# Designing a minibinder for class IV adenylate cyclase

Target, class IV adenylate cyclase: MYEVEVKVPADHGDVRDALESVGAAERGTVEQADTYYDAPHRDFAETDEALRVRRVREAGAEDADARITYKGPKVDSESKAREEIETGVADGADAGALFEALGFAPAATVRKTRTYYDYEEYTVVLDDVEGLGQFVEVERESEDVASAREGAFDVLRRLGLDPDDQIRTSYLGLLLE

Starting binder: GPPASLELTPGEREIAMFLAKSLLRAYRRNPDGDSRLARYLEGFDTESISEDEFAERFIDRVLERRRRQ

The predicted pose of the binder on its target:
Amino acid sequence: MYEVEVKVPADHGDVRDALESVGAAERGTVEQADTYYDAPHRDFAETDEALRVRRVREAGAEDADARITYKGPKVDSESKAREEIETGVADGADAGALFEALGFAPAATVRKTRTYYDYEEYTVVLDDVEGLGQFVEVERESEDVASAREGAFDVLRRLGLDPDDQIRTSYLGLLLE
Amino acid sequence: GPPASLELTPGEREIAMFLAKSLLRAYRRNPDGDSRLARYLEGFDTESISEDEFAERFIDRVLERRRRQ
């Protein structure tokens, strides 16, 4: 099972109207802060790896949920398959301190407001990313990556968006440019 | 409450073990390449220790240091 994801820059006002027109179900809005960590011995940007602490707070909530993630490099150029190790943690700051104690240093934090919609087999997310602007991602899990990617393009088109505007660079990568 | 070294959940331990093993493997490939890495691994038999034993002991040392701070 692979995660398929397509991301484009997009104005949220127009996209929200399109999502409502097609009957997509709004799931909620969260504030999300991802702190990424550098390794002491290799450059994760060069190796296509990531180590992060993610904090997610639903609007109005006092506490944020936290999880830690390691993502390994994609296993080939045509699939999104990669090793992932992810777990929830009681305290994101303590998890970050653990990474630092292991020799991994905080490098950047990506902050965004994310609104989720369900549409057909896809999750459509509207991201307002601090320092970068507004984006739309269309995601699903699938065993057939090529078919799922074409379907994601079709969803973008139904939302009035152009798959040719796809950004392959992560938000972290865009902030570091 | 309980000691910090006994507080790692299975998932936290899995990631920490993975990261610690990664440090040992990098050191073995290039022992002279990074003085910071050599310092982290000081006191271990880096040529013969198994990755699992290294990771367990390294994590225990790290957690003990955190409790003292």
């Amino acid at each position: 099972m692979y995660e398929v994801e397509v991301k484009v820059p997009a104005d949220h006002g127009d996209v929200r109207d399109a999502l409502e027109s097609v009957g997509a179900a709004e799931r909620g809005t969260v504030e999300q802060a991802d702190t990424y960590y550098d390794a002491p011995h290799r450059d994760f940007a060069e190796t296509d790896e990531a180590l992060r602490v993610r904090r997610v707070r639903e609007a109005g909530a006092e506490d944020a949920d936290a999880r830690i993630t390691y993502k390994g490099p994609k296993v080939d150029s045509e699939s999104k398959a990669r090793e992932e190790i992810e777990t929830g943690v009681a305290d994101g700051a303590d998890a970050g301190a653990l990474f630092e104690a292991l020799g991994f240093a905080p490098a950047a934090t990506v902050r965004k407001t994310r609104t989720y919609y369900d549409y057909e087999e896809y999750t459509v997310v509207l991201d307002d990313v601090e320092g970068l602007g507004q984006f739309v991602e269309v995601e699903r899990e699938s065993e057939d990556v090529a078919s799922a990617r074409e379907g994601a393009f079709d969803v973008l088109r139904r939302l009035g968006l152009d798959p040719d505007d796809q950004i392959r660079t992560s938000y972290l990568g865009l902030l570091l440019e | 409450g309980p000691p910090a070294s006994l507080e790692l959940t299975p998932g936290e331990r899995e990631i920490a073990m993975f990261l610690a093993k990664s440090l040992l493997r990098a050191y073995r490939r290039n022992p002279d390449g990074d003085s910071r890495l050599a310092r982290y691994l000081e006191g271990f038999d880096t040529e013969s220790i198994s990755e699992d034993e290294f990771a367990e002991r390294f994590i225990d040392r790290v957690l003990e240091r955190r409790r003292r701070q």

All structures and binding outcomes here are computed predictions, with no laboratory measurement behind them.

## Glu12His + Tyr40Leu

How does the starting binder fare with Glu12His + Tyr40Leu? It ranks worse. Originally, Glu12 in the binder's first helix rests against target Val89, and Tyr40 in its second helix lies over target Gly103. The variant cannot be placed reliably on the target, so its contacts are unknown, and neither substitution can be blamed alone.

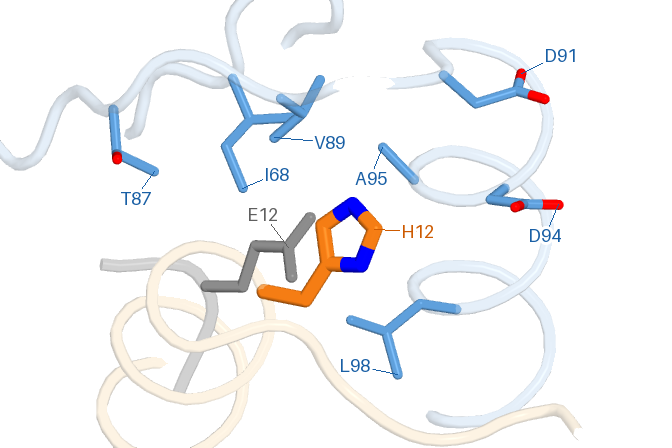
Glu12His near target Thr87, Val89 and Leu98, with the old side chain gray, the new one orange and target residues blue. The close-ups each come from a single predicted structure, whose polar contacts are dashed; the text follows the consensus of the predictions, so the two can differ.

## Leu19Val + Leu37Glu

What follows from Leu19Val + Leu37Glu? The design falls far behind, with no dependable predicted placement. Binder Leu19, in the first helix, sits among target Leu51, Phe99 and Phe104, while Leu37 in the second only grazes target His41. The shorter valine may underfill that hydrophobic patch, though the new glutamate could also be responsible.

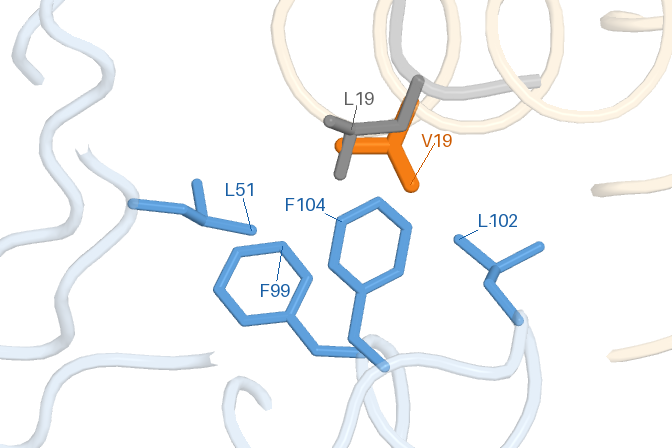
Leu19Val beside target Leu51, Phe99, Leu102 and Phe104.

## Ile15Arg + Tyr40Leu

Where does Ile15Arg + Tyr40Leu land? It ranks far worse than the starting binder, and its position on the target is uncertain. Binder Ile15, in the first helix, nestles against target Ile68, Ile85 and Phe99. Burying arginine's charge among these nonpolar side chains is probably costly, but replacing Tyr40 may contribute too.

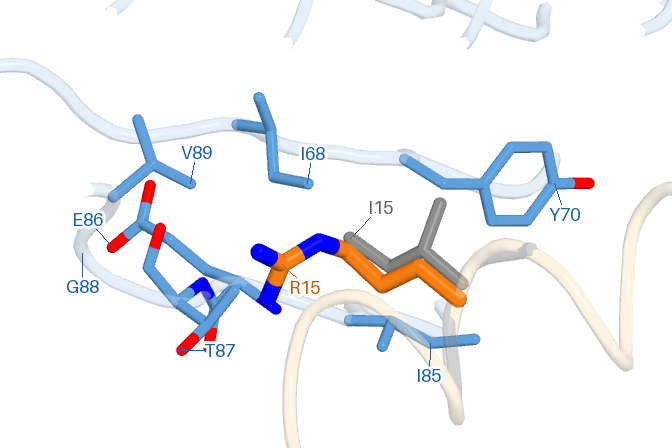
Ile15Arg overlaid on the earlier design's pose, near target Ile68, Tyr70, Ile85 and Thr87.

## Gly11Gln

What does Gly11Gln do on its own? It puts the design far behind in the prediction, without a trustworthy pose. Binder Gly11, early in the first helix, just brushes Thr87 on a target strand. Glycine has no side chain, so this light contact may mark a tight approach with too little room for glutamine.

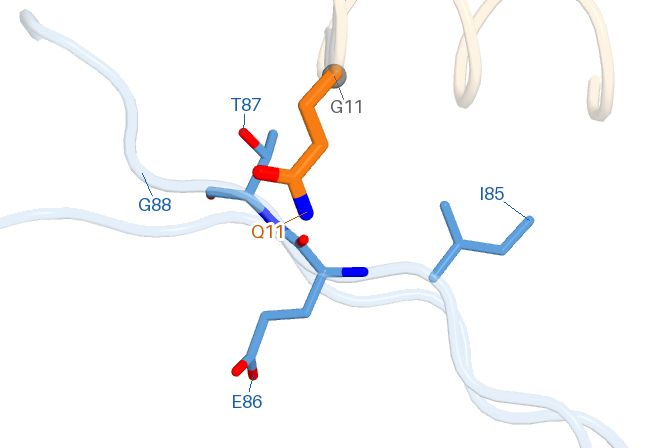
Gly11Gln overlaid on the earlier design's pose, beside target Ile85, Glu86, Thr87 and Gly88.

## Tyr40Arg + Arg66Leu

How does Tyr40Arg + Arg66Leu compare with the starting binder? It comes out far ahead and becomes the current lead. Binder Arg40 lies over target Gly103, as tyrosine did. In the binder's third helix, Arg66 touched target Ala97 and Ala101, whereas Leu66 touches only Ala101. Leucine may suit that nonpolar helix surface better, but the contacts do not explain so large a gain or show which substitution supplies it.

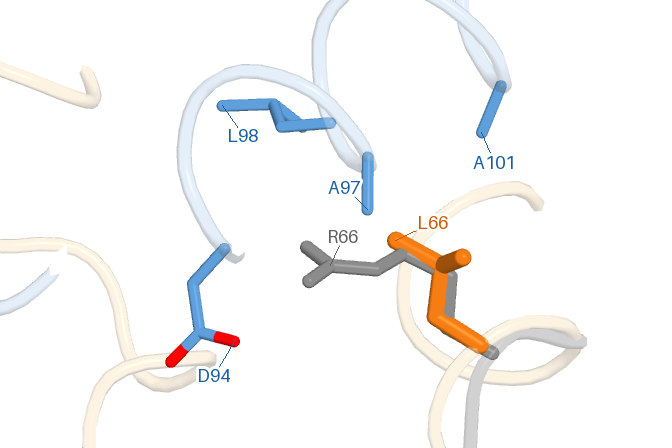
Arg66Leu facing target Asp94, Ala97, Leu98 and Ala101.

## Gly11Ala + Glu12Leu

Does Gly11Ala + Glu12Leu improve on the current lead? No, it ranks worse. Binder Ala11 presses against target Thr87, which glycine only skimmed, and Leu12 meets target Leu98 where glutamate met Val89. Even a methyl group might crowd position 11, or the loss of glutamate might matter; the pair leaves this open.

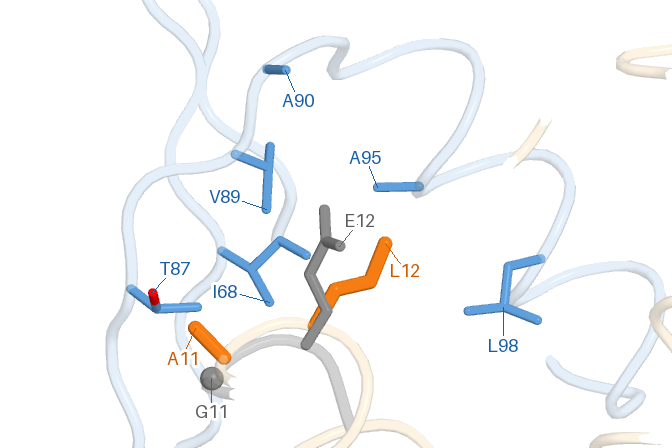
Gly11Ala + Glu12Leu near target Thr87, Val89 and Leu98.

## Ile15Phe

What is the effect of Ile15Phe? The design ranks better and takes over as the current lead. Binder Phe15 keeps isoleucine's contacts with target Ile68, Ile85 and Phe99 and also reaches Leu51, Thr69, Tyr70 and Thr87. The larger ring appears to fill this mostly hydrophobic pocket more completely.

Elsewhere on the binder, Glu12 gains a hydrogen bond to the backbone of target Ala90, Leu8 contacts target Leu98 and Leu19 reaches target Leu102, while Glu14 leaves target Ile85.

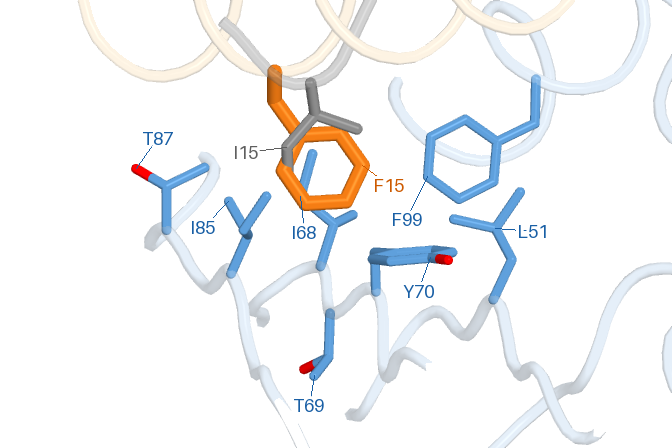
Ile15Phe among target Leu51, Ile68, Thr69, Tyr70, Ile85, Thr87 and Phe99.

## Leu6Gly + Ala16Ile

Which way does Leu6Gly + Ala16Ile move the prediction? The design stays about level, so the current lead stands. In the binder's opening loop, Gly6 gives up leucine's contact with target Asp94. In the first helix, Ile16 meets target Leu98, Phe99 and Leu102, where alanine only grazed Leu98. Binder Leu8 also loses target Leu98, and Glu12 loses its backbone hydrogen bond, so gains and losses may cancel.

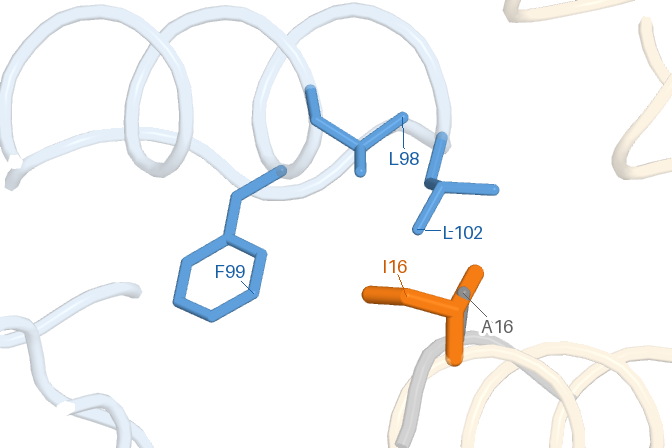
Ala16Ile against target Leu98, Phe99 and Leu102.

## Ser22Asp

What comes of Ser22Asp? The ranking hardly moves, and serine stays. Binder Ser22, in the first helix, hydrogen-bonds to Arg42 in a target loop, and aspartate makes a salt bridge there instead. Charged groups pay a price for shedding water, which may leave the bridge worth no more than the hydrogen bond.

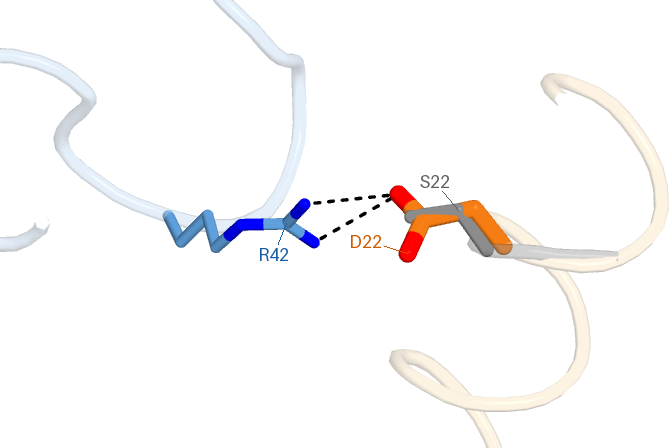
Ser22Asp beside target Arg42.

## Pro3Tyr + Leu23Met

How does the current lead respond to Pro3Tyr + Leu23Met? The design comes out ahead, and both substitutions carry forward. In the binder's opening loop, Tyr3 lies against target Asp94 and Ala97, where proline scarcely reached Asp94. In the first helix, Met23 keeps leucine's contact with target Pro40 and trades Phe104 for His41. Binder Leu19 loses target Leu102. The broad tyrosine ring, the flexible methionine or both could account for the gain.

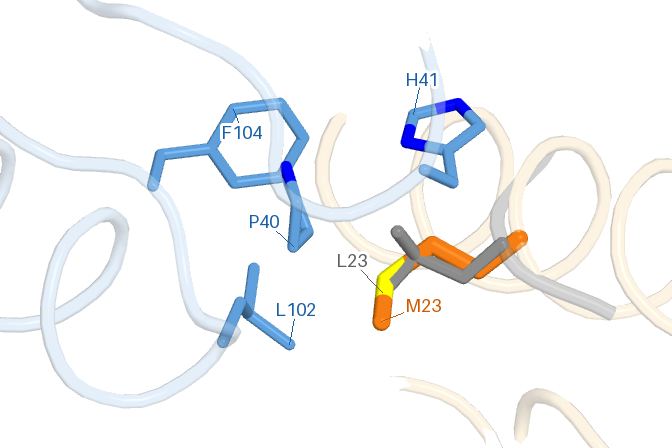
Leu23Met near target Pro40, His41, Leu102 and Phe104.

## Glu12Phe + Phe18Tyr

What happens with Glu12Phe + Phe18Tyr? The design ranks far worse than the current lead. Binder Phe12 keeps target Val89 and adds Ile68, Ala95 and Leu98, but cannot make glutamate's hydrogen bond to the Ala90 backbone. Binder Tyr18, in the first helix, touches target Tyr70 and Ile85 just as phenylalanine did. The lost bond or the added hydroxyl may outweigh the extra hydrophobic contact.

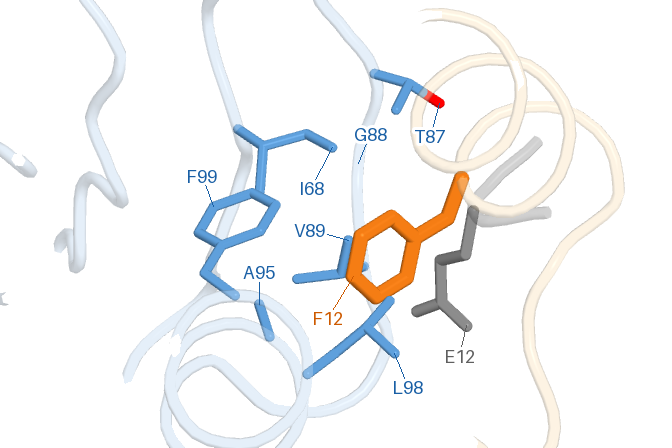
Glu12Phe among target Ile68, Val89, Ala95 and Leu98.

## Glu12Met + Leu63Phe

Where does Glu12Met + Leu63Phe place? It comes out behind. Binder Met12 still touches target Val89 but lacks the hydrogen bond to Ala90. In the third helix, Phe63 makes no lasting target contact, whereas leucine lightly touched target Leu98. Binder Phe15 also loses target Thr87. Every design that replaces Glu12 has ranked worse, suggesting that glutamate suits this site, though each carries another substitution.

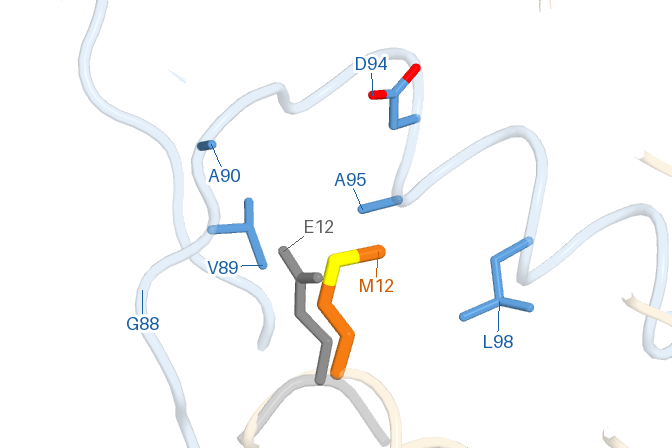
Glu12Met near target Val89, Ala90 and Leu98.

## Phe15Tyr + Phe58Leu

How does Phe15Tyr + Phe58Leu turn out? It drops far behind, and the prediction gives no reliable arrangement for the complex. Tyrosine adds a hydroxyl to the binder ring that fills the pocket around target Leu51, Ile68 and Phe99, where it may lack room or a partner. Leucine also shrinks binder Phe58, the third-helix residue resting on target Leu102. Either change could be at fault.

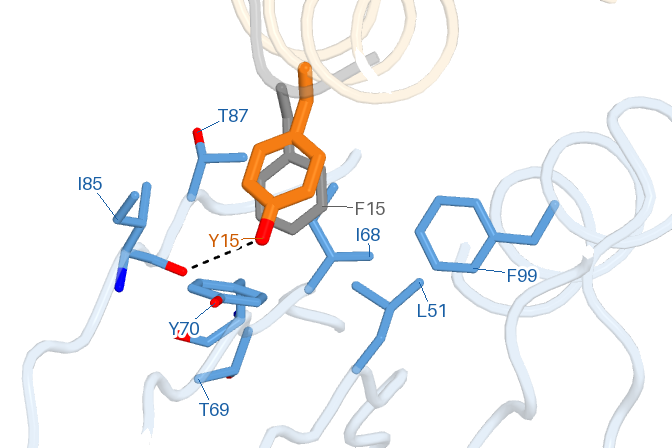
Phe15Tyr among target Leu51, Ile68, Tyr70, Ile85 and Phe99.

## Tyr3Arg + Ala16Leu

Does Tyr3Arg + Ala16Leu shift the ranking? It ranks about the same, and neither substitution is kept. Binder Arg3 forms a salt bridge with target Asp94 but loses tyrosine's contact with Ala97. Binder Leu16 rests on target Leu98 and Phe99, where alanine only skimmed Leu98 and Leu102. Binder Leu6 and Leu66 also reach target Leu98. The contacts do not explain why these additions bring no net gain.

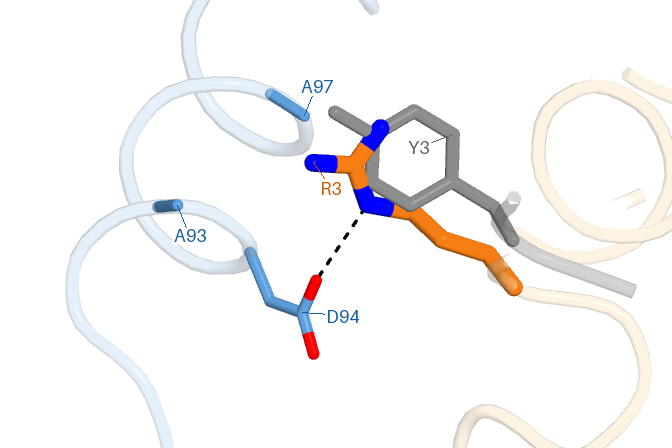
Tyr3Arg beside target Ala93, Asp94 and Ala97.

## Met23Arg

What does Met23Arg alone bring? The design ranks far worse and has no convincing predicted pose. Binder Met23 sits against target Pro40 and His41, close to Phe104. Since both leucine and methionine are accommodated here, the site probably favors a nonpolar side chain and offers little to offset arginine's charge.

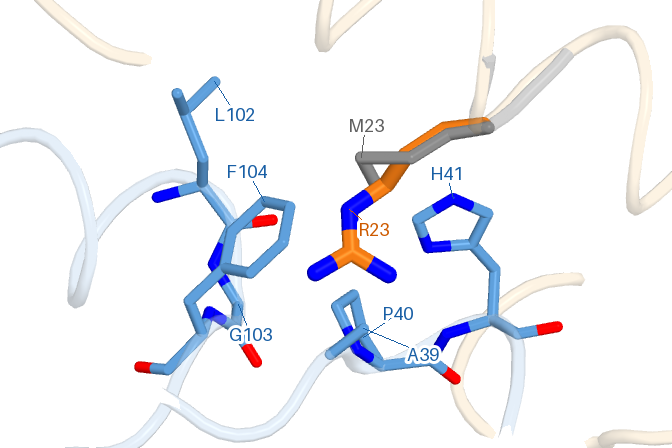
Met23Arg overlaid on the earlier design's pose, near target Pro40, His41 and Phe104.

## Phe15Gln + Ala16Met

How does Phe15Gln + Ala16Met compare with the current lead? It falls behind in the prediction. Binder Gln15 touches target Ile68 and hydrogen-bonds to the Ile85 backbone, but gives up the rest of phenylalanine's pocket. Binder Met16 settles against target Leu98 and Leu102, which alanine only brushed. Binder Leu6 and Leu66 gain target Leu98, while Glu12 loses its bond to target Ala90. The underfilled pocket is a likely cause, although the substitutions are not separated.

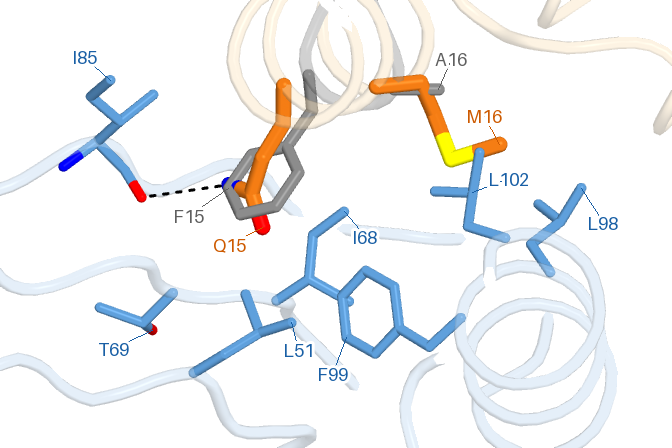
Phe15Gln + Ala16Met near target Ile68, Ile85, Leu98 and Leu102.

## Ser22Glu

What is the result of Ser22Glu? The design roughly ties with the current lead, which keeps its serine. Binder Ser22 here hydrogen-bonds to target His41 and Arg42, and glutamate exchanges those bonds for a salt bridge with Arg42. As with aspartate, one polar interaction seems to replace another of similar worth.

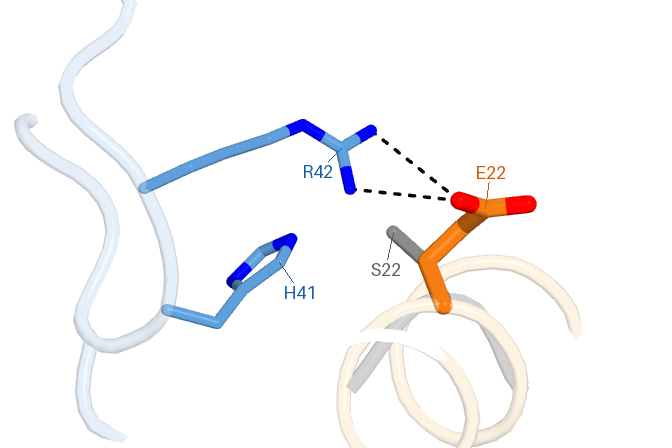
Ser22Glu beside target His41 and Arg42.

## The resulting binder

The best design overall carries Pro3Tyr + Ile15Phe + Leu23Met + Tyr40Arg + Arg66Leu. It ranks far better than the starting binder, and its interface is predicted with confidence.

Final binder: GPYASLELTPGEREFAMFLAKSMLRAYRRNPDGDSRLARRLEGFDTESISEDEFAERFIDRVLERLRRQ

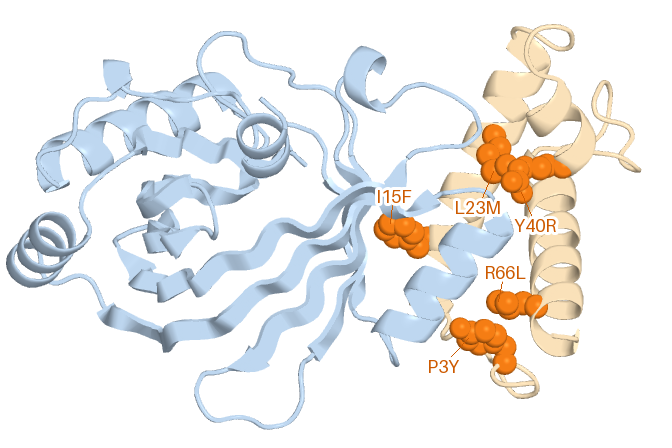
The whole final complex, with the target pale blue, the binder pale orange and side chains that differ from the start as orange spheres.

## What this target wants from a binder

The predictions favor a hydrophobic face on the binder's first helix, centered on phenylalanine at position 15 in the pocket around target Leu51, Ile68, Ile85 and Phe99. Binder Phe18 covers target Tyr70 and Ile85, Leu19 meets target Leu51, Phe99 and Phe104, and Met23 meets target Pro40 and His41.

Around that core, they favor glycine at binder position 11 and glutamate at 12, which can hydrogen-bond to the backbone of target Ala90. Position 22, facing target Arg42, takes serine, aspartate or glutamate about equally. Binder Tyr3, Phe58, Val62 and Leu66 cover the target helix from Asp94 to Leu102, and Arg40 lies over target Gly103. The support for Tyr3, Met23, Arg40 and Leu66 comes from paired substitutions.

The clearest things to avoid are glutamine at binder position 11 and arginine at 23. Paired substitutions also argue against polar or charged groups at 15, a smaller side chain at 19 and replacing Glu12. Extra bulk at 16 or a new salt bridge brings no clear predicted benefit.